Student: What chemical problem does this site pose for a nanobody?

Tutor: The target, a bacterial lipoyl-binding domain-containing protein, presents many carboxylates alongside exposed backbone and a few hydrophobic side chains. Covering polar groups costs them their water, and a binder has to compensate.

Student: Here is the target sequence: MSVKVKSEVVGSVWKCECETGQTVGEGDVLFIIESMKMEIPVEATHAGTVSEVLVKEGESIAEGQLLAVVDPA

And here is the starting nanobody: EVQLVESGGGLVQPGGSLRLSCAASGFLYWTHRMYWVRQAPGKGLEWVATISARGGKTYYVDSVKGRFTISRDNAKKSLYLQMNSLRAEDTAVYYCARFRNFSRGGHPDVSEIEYRGQGTLVTVSS

Predicted starting complex, target first:
């Protein structure tokens, strides 16, 4: 059962800190969203393998937008 | 460029303590899980400890549990290893390290090390 990684805020992707095929742990930072001059981290909620990365650095992000998919360990 | 600089090693008697430090630069330190690894004379690289990016999760190899404490200060871009109750078998060069992949239990595949510093020598001897 895959875990959908979404932004909770509107903004832009300042940093992408993950790539497809990377194994991640709970609490790993996957993205940083710049929102209203704040740097908002998006963290993995579960350990697993990143199966998709759907955005790139600089991309405008809507609230609730899917950023990545993590397949649980 | 990524730089990791270890310090704090030295000669200590069995039962003694040391605190190792690592200064990080060249990357967004607070976004990365960090590691201590060590290499004893004539031996391969051995994982010691792992700390999550925010510091909320820590993992240790069984031989150091209860004696070593990994910690970090993200504002100072620093990683620490407090080593207590040191034993002769803890003698090694200690490296601050970064790995891309996480494995369950925090134990990395040491062959996948991304970056490490020059190391700091810890000698535990009478």
């Amino acid at each position: 059962m895959s875990v959908k990684v979404k932004s909770e805020v509107v903004g832009s992707v300042w940093k992408c800190e993950c790539e497809t095929g990377q194994t991640v742990g709970e609490g790993d930072v996957l993205f940083i969203i710049e929102s209203m001059k704040m740097e908002i981290p998006v963290e993995a909620t579960h350990a697993g393998t990143v199966s998709e990365v759907l955005v790139k650095e600089g991309e405008s992000i809507a609230e609730g937008q899917l950023l990545a998919v993590v397949d649980p360990a | 460029e990524v730089q990791l600089v270890e310090s704090g090693g030295g000669l200590v008697q069995p039962g003694g303590s040391l605190r190792l430090s690592c200064a990080a630069s060249g990357f967004l330190y607070w976004t990365h899980r960090m590691y201590w690894v060590r290499q004893a004379p004539g031996k391969g690289l051995e994982w010691v400890a792992t700390i999550s990016a925010r510091g909320g999760k820590t993992y240790y190899v069984d031989s150091v549990k209860g004696r070593f404490t990994i910690s970090r200060d993200n504002a100072k871009k620093s990683l620490y290893l407090q080593m207590n109750s040191l034993r002769a078998e803890d003698t090694a060069v200690y490296y601050c390290a970064r790995f891309r992949n996480f494995s369950r239990g925090g134990h990395p595949d040491v062959s996948e090390i991304e970056y490490r510093g020059q190391g700091t020598l810890v000698t535990v001897s009478s």

How should I read the comparisons?

Tutor: All structures and binding outcomes here are computational estimates, and none has been measured. Each mutant is compared with the parent, the best design so far. Replacements are always in the binder, and numbering runs sequentially along each chain, without an antibody scheme.

Student: Is the Arg100Gly, Phe102Tyr mutant better, worse or the same as the parent?

Tutor: Far worse, by prediction. In the parent's CDR3, Arg100 forms a salt bridge with target Glu19, and Phe102 rests on target Val24 and Gly25. Glycine removes the charge and tyrosine adds a hydroxyl, but the mutant has no reliable pose to show which matters.

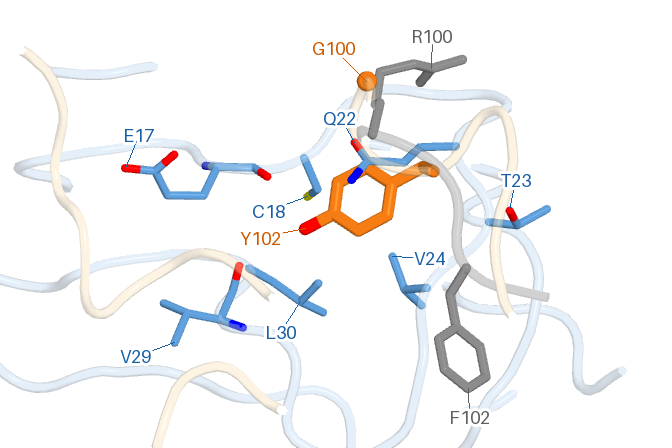
Arg100Gly and Phe102Tyr overlaid on the parent's pose near target Gln22 and Val24, with old side chains gray, new ones orange and target residues blue. Only one of the repeated predictions is pictured each time, with dashes for its possible hydrogen bonds; a bond that most other predictions lack is treated as absent in the text.

Student: After Trp30Leu and Arg33Tyr, how well does it bind?

Tutor: Probably far less well. In CDR1, Trp30 covers target Ile32 and Pro41, while Arg33 pairs with target Asp28. The mutant cannot be placed confidently, though a smaller hydrophobic surface and a missing charge could both hurt.

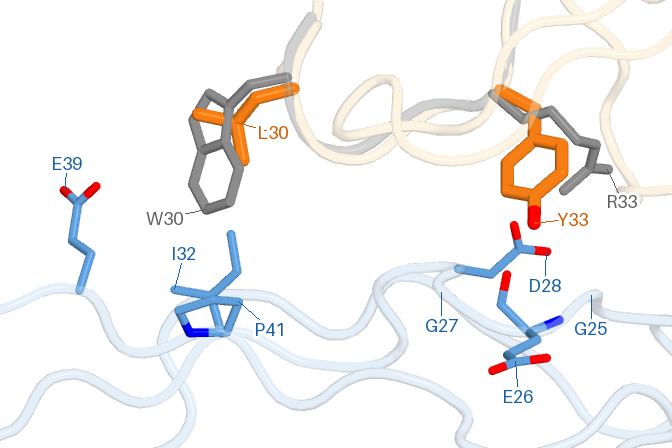
Trp30Leu and Arg33Tyr overlaid on the parent's pose near target Asp28, Ile32 and Pro41.

Student: Assume Trp30Ile and Lys57Asn are introduced. Is binding predicted to drop?

Tutor: Yes, sharply, with no dependable pose. Isoleucine may be too small to replace the indole on target Ile32 and Pro41, and neutral asparagine cannot reproduce the CDR2 salt bridge from Lys57 to target Glu26.

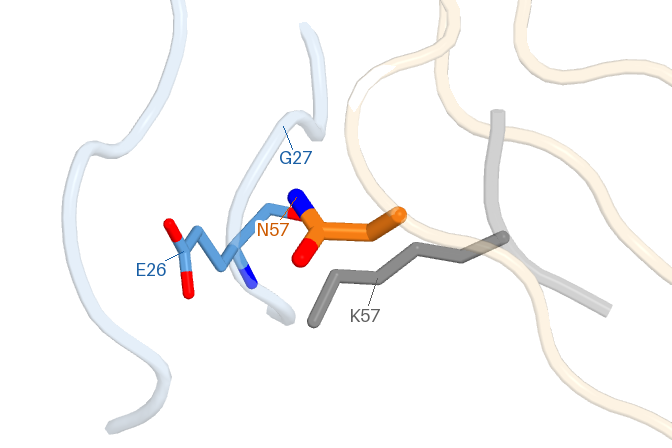
Lys57Asn beside target Glu26 and Gly27.

Student: Does Leu28Ile with Arg54Tyr retain, exceed or fall short of the parent's binding?

Tutor: It is predicted to fall far short. Leu28 in CDR1 lies against target Trp14 and Lys15, and Arg54 in CDR2 pairs with target Glu43. Altered branching or lost charge could be responsible, but the new contacts are uncertain.

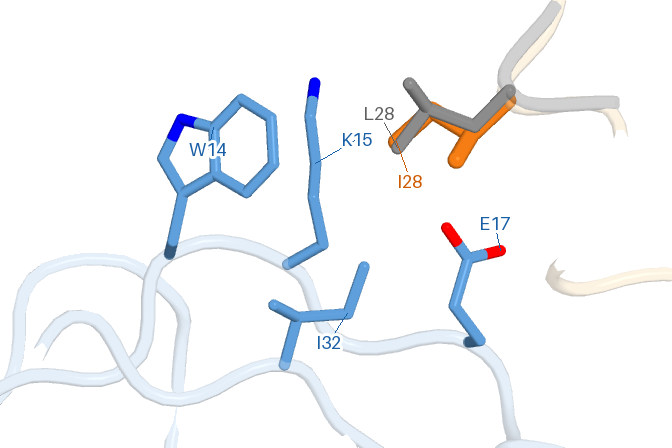
Leu28Ile overlaid on the parent's pose near target Trp14 and Lys15.

Student: Does the Arg54His, Arg100Lys mutant hold on more tightly?

Tutor: Seemingly not; its predicted grip stays similar, so the parent stays. His54 hydrogen-bonds to target Glu43 in place of the salt bridge. Lys100 keeps the bridge to target Glu19 but loses a backbone hydrogen bond to target Gln22, and binder Thr31 leaves target Ile32. Both carboxylates still have partners, which may suffice.

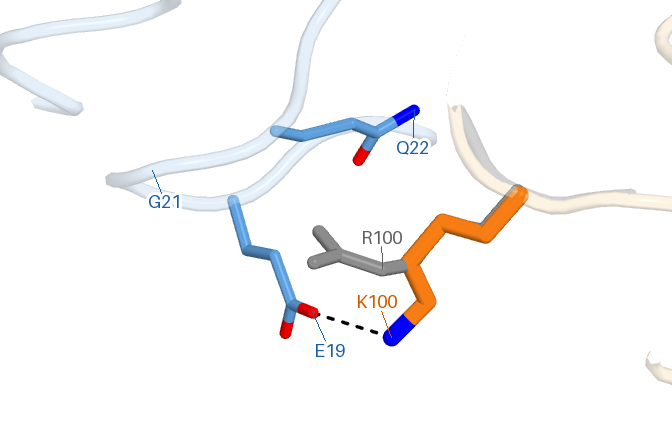
Arg100Lys beside target Glu19 and Gln22.

Student: Is Tyr29Phe with His32Lys better, worse or the same?

Tutor: Better, by prediction, and it becomes the parent. In CDR1, His32 only grazes target Glu17, whereas the longer, reliably charged Lys32 forms a salt bridge with it. Position 29 has no stable target contact either way, and binder Thr31 loses its packing on target Ile32. The bridge is the likelier cause, though neither replacement is tested alone.

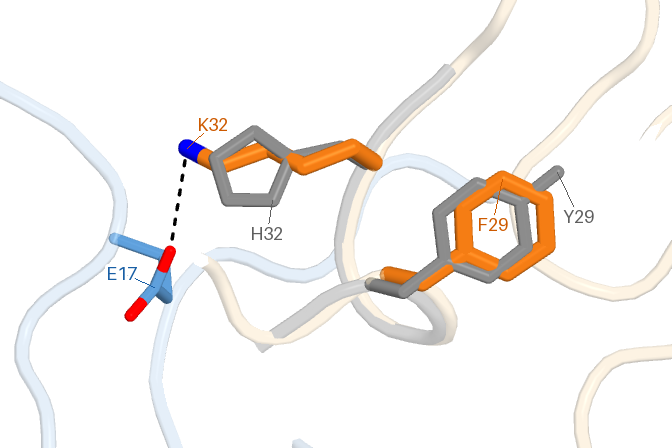
Tyr29Phe and His32Lys with target Glu17.

Student: After Lys57Thr and Arg100Tyr, how well does it bind?

Tutor: Probably about as well as before, and neither is kept. Lys57 only brushes target Glu26 in this parent, so Thr57 gives up little by losing touch. Tyr100 trades the salt bridge with target Glu19 for a hydrogen bond and still lies along target Glu19 and Gln22, suggesting that a long neutral donor can serve.

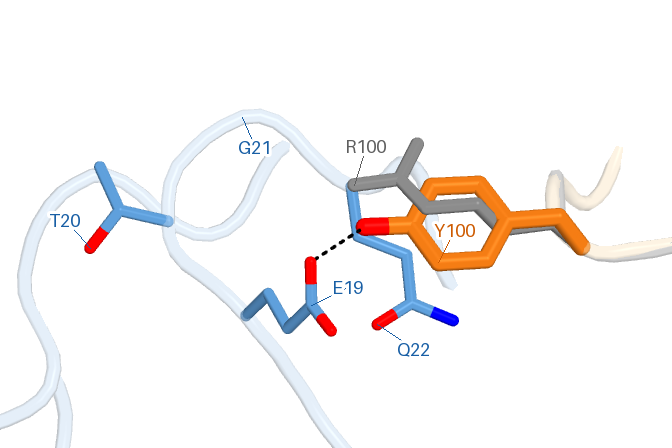
Arg100Tyr beside target Glu19 and Gln22.

Student: Assume Arg54Met and Phe102Leu. Is binding predicted to drop?

Tutor: Yes, steeply, and no trustworthy pose emerges. Methionine cannot replace arginine's salt bridge to target Glu43, and leucine may fit differently from the ring against target Val24, Gly25 and Ala47.

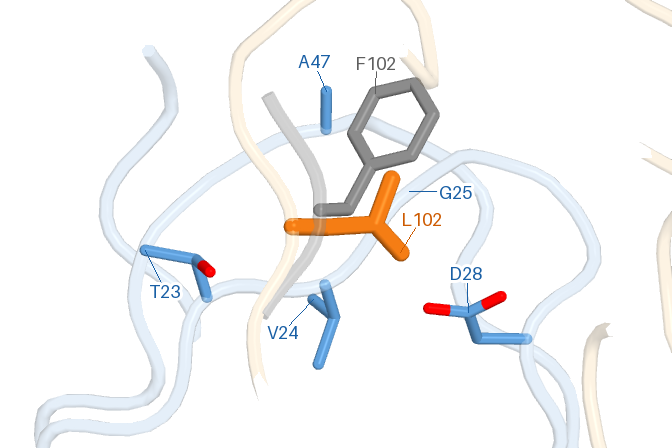
Phe102Leu near target Val24, Gly25 and Ala47.

Student: Does Leu28Lys with Phe102Tyr retain, exceed or fall short of the parent's binding?

Tutor: It falls far short in the prediction, with its placement unresolved. Lys28 would put a positive charge near target Lys15, where leucine offers nonpolar contact. Tyr102 would need room for a hydroxyl near target Val24 and Ala47. Either might be costly.

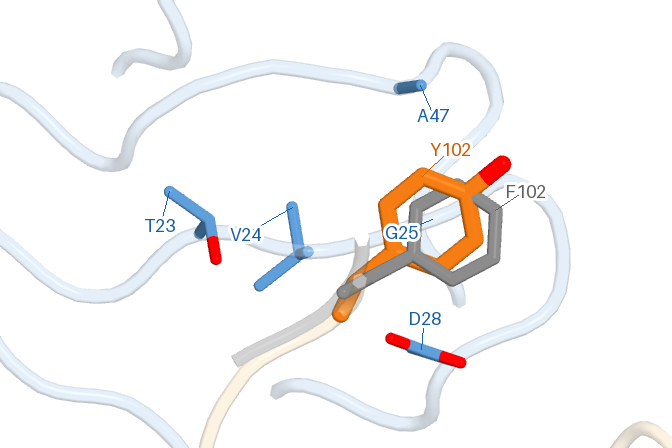
Phe102Tyr near target Val24, Asp28 and Ala47.

Student: Does the Thr31Phe, Arg100Leu mutant hold on more tightly?

Tutor: Seemingly not; its modelled grip loosens. Phe31 gains contact with target Ile32 and Pro41 but forfeits threonine's hydrogen bond to target Glu17. Leu100 still touches target Gln22 but abandons target Glu19. Binder Trp30 also leaves target Ile32, and binder Asn101 loses a hydrogen bond to target Thr23. The added packing apparently cannot repay these losses.

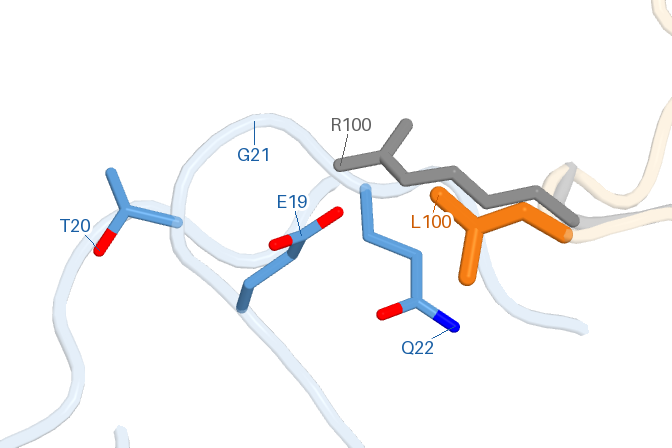
Arg100Leu beside target Glu19 and Gln22.

Student: Is Thr31Asp with Arg33Lys better, worse or the same?

Tutor: Far worse, as computed, with no convincing pose. Aspartate would bring negative charge to where Thr31 hydrogen-bonds with target Glu17, inviting repulsion. Lys33 stays positive but may not match arginine's geometry at target Asp28.

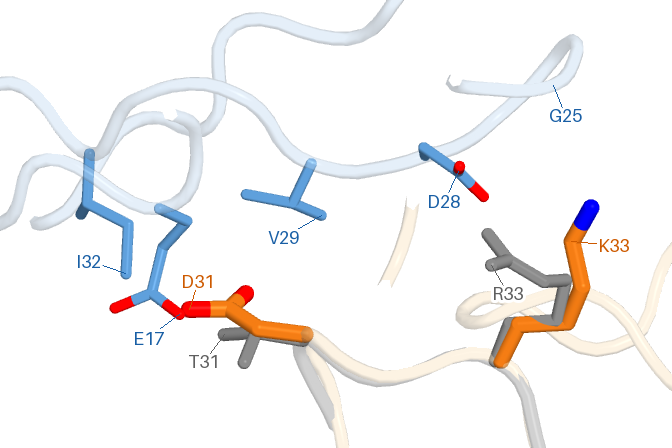
Thr31Asp and Arg33Lys overlaid on the parent's pose near target Glu17 and Asp28.

Student: After Phe102Thr and His107Glu, how well does it bind?

Tutor: Probably better than before, and both carry forward. Thr102 keeps the backbone pairing with target Thr23 and the packing on target Val24 and Gly25. It leaves target Ala47 but hydrogen-bonds to target Asp28, which phenylalanine's ring cannot do. Binder Arg100 gains a bond to the backbone of target Thr20, while binder Asn101 loses one to target Thr23. Position 107 in CDR3 makes no lasting contact, so the hydroxyl is the plausible, though unisolated, cause.

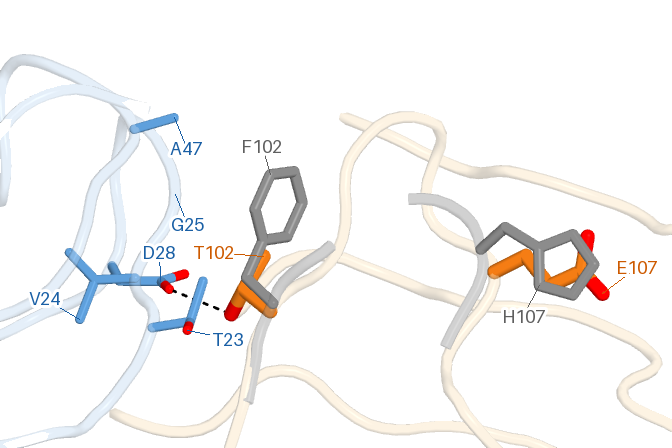
Phe102Thr and His107Glu with target Thr23, Val24 and Asp28.

Student: Assume Thr31Glu and Asn101Leu. Is binding predicted to drop?

Tutor: Yes, heavily, leaving the pose uncertain. Glu31 would turn a hydrogen-bond partner of target Glu17 into a like charge. Leucine's side chain also cannot make the bond that Asn101 donates to the backbone of target Thr23.

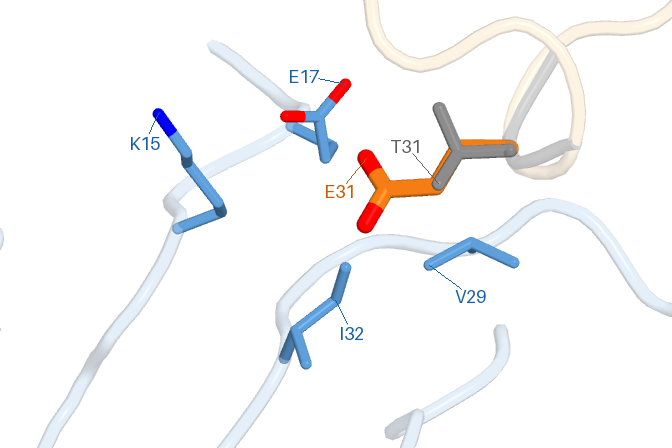
Thr31Glu overlaid on the parent's pose near target Glu17 and Val29.

Student: Does Arg33Pro with Arg54Trp retain, exceed or fall short of the parent's binding?

Tutor: It is expected to fall far short. Neither new residue can form the salt bridges to target Asp28 and Glu43, and proline may distort CDR1. Without a reliable pose, these reasons remain inferences.

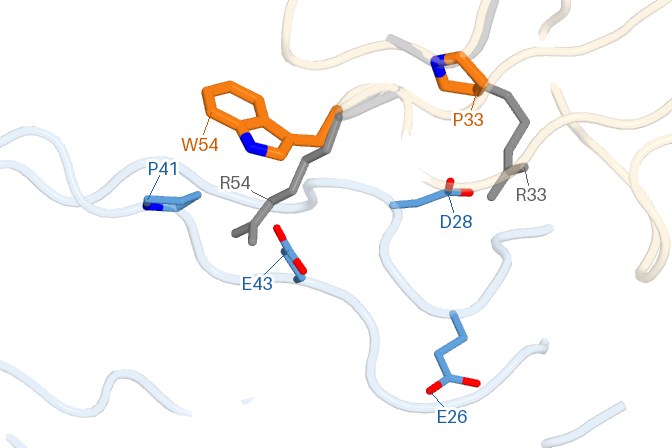
Arg33Pro and Arg54Trp overlaid on the parent's pose near target Asp28 and Glu43.

Student: Does the Arg100Leu, Asn101Leu mutant hold on more tightly?

Tutor: Seemingly not; its predicted grip loosens greatly, and it finds no clear placement. The parent's side chains bond to target Glu19 and the backbone of target Thr20 and Thr23. Two leucines would presumably leave those polar groups unpartnered.

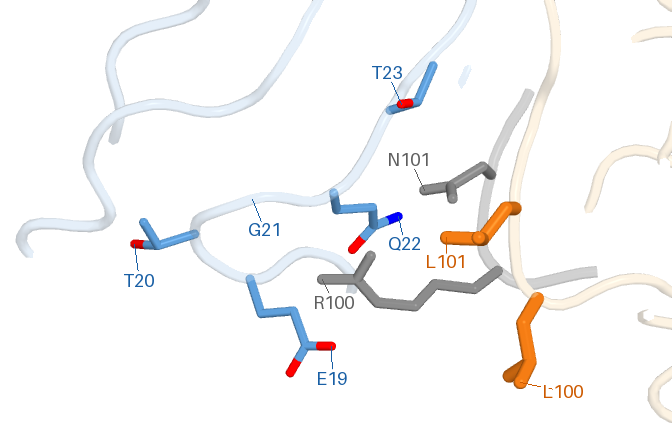
Arg100Leu and Asn101Leu near target Glu19, Thr20 and Thr23.

Student: Is Lys57Ile with Thr102Ser better, worse or the same?

Tutor: Better, by prediction, making it the parent. Ile57 settles against target Glu26, which lysine hardly reaches. Ser102 keeps the bonds to target Thr23 and Asp28 and adds another from its backbone to that threonine. It loses contact with target Gly25, and binder Arg100 releases target Thr20. The gain could come from the new packing, the smaller side chain or both.

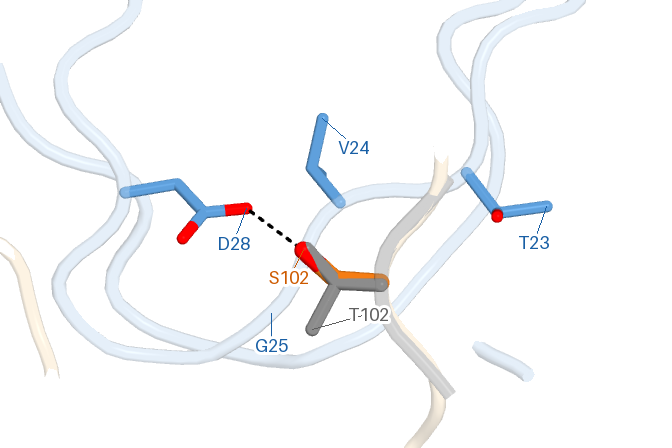
Thr102Ser beside target Thr23, Val24 and Asp28.

Student: After Arg33Thr and Asn101Ser, how well does it bind?

Tutor: Probably far less well. Here Arg33 engages both target Asp28 and the backbone of target Glu26, while Asn101 bonds to the backbone of target Thr23. The mutant's contacts are unclear, but both replacements are shorter and may not reach, and threonine lacks the charge.

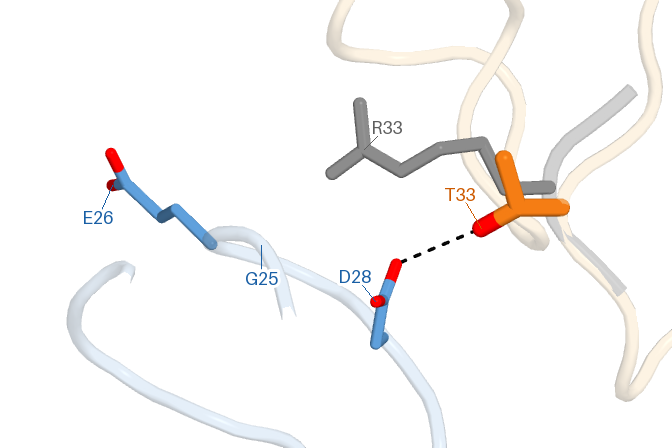
Arg33Thr near target Glu26 and Asp28.

Student: Assume Arg54Lys and Ser102Ile. Is binding predicted to drop?

Tutor: Yes, by a wide margin. Lys54 keeps the salt bridge to target Glu43, so suspicion falls on Ile102, which loses the hydrogen bond to target Asp28 and the backbone-to-backbone pairing with target Thr23. Binder Arg33 also lets go of the backbone of target Glu26, although binder Asn101 gains a bond to target Thr23.

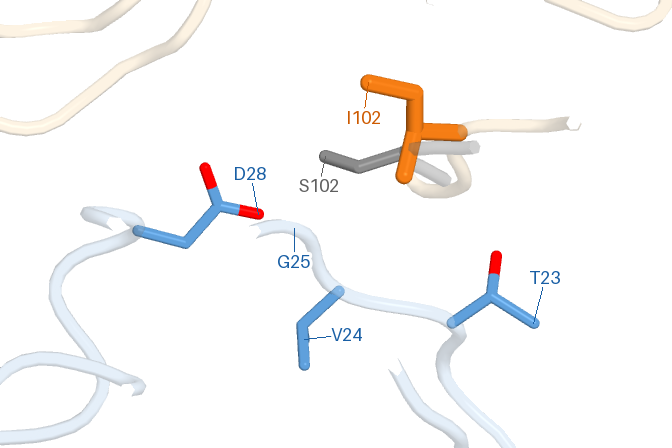
Ser102Ile beside target Thr23, Val24 and Asp28.

Student: Which design ranks highest overall?

Tutor: The one carrying Tyr29Phe, His32Lys, Lys57Ile, Phe102Ser and His107Glu. It is predicted to bind far better than the start, with moderate confidence in its interface. Its sequence is: EVQLVESGGGLVQPGGSLRLSCAASGFLFWTKRMYWVRQAPGKGLEWVATISARGGITYYVDSVKGRFTISRDNAKKSLYLQMNSLRAEDTAVYYCARFRNSSRGGEPDVSEIEYRGQGTLVTVSS

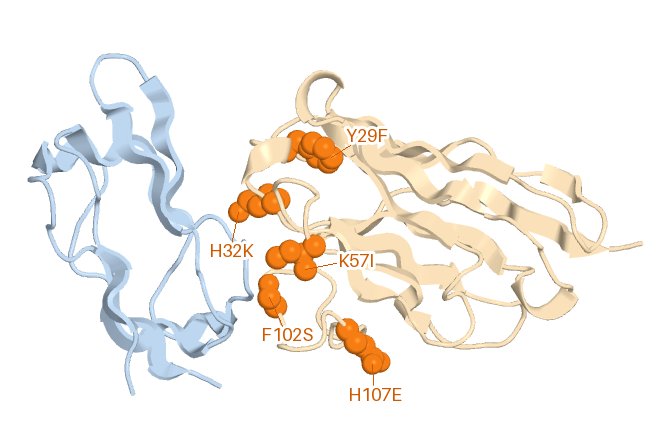
The final complex, with the target pale blue, the binder pale orange and side chains that differ from the start as orange spheres.

Student: So what does this target want from a binder?

Tutor: The predictions favor partners for its carboxylates: binder Lys32 for target Glu17, Arg33 for target Asp28, Arg54 for target Glu43 and Arg100 for target Glu19. Histidine at 54 and lysine or tyrosine at 100 appear tolerated, whereas every mutant lacking Arg33 fares far worse. In CDR3, they favor Asn101 bonding to target Thr23 and a small hydroxyl side chain at 102 reaching target Asp28. Packing comes from binder Leu28 on target Trp14, Trp30 on target Ile32 and Pro41, Thr31 on target Val29, and Ile57 on target Glu26.

Because the replacements come in pairs, each preference is an inference. With that caution, the predictions argue against acids at binder position 31, shrinking Trp30, and nonpolar side chains at 54, 100 or 101.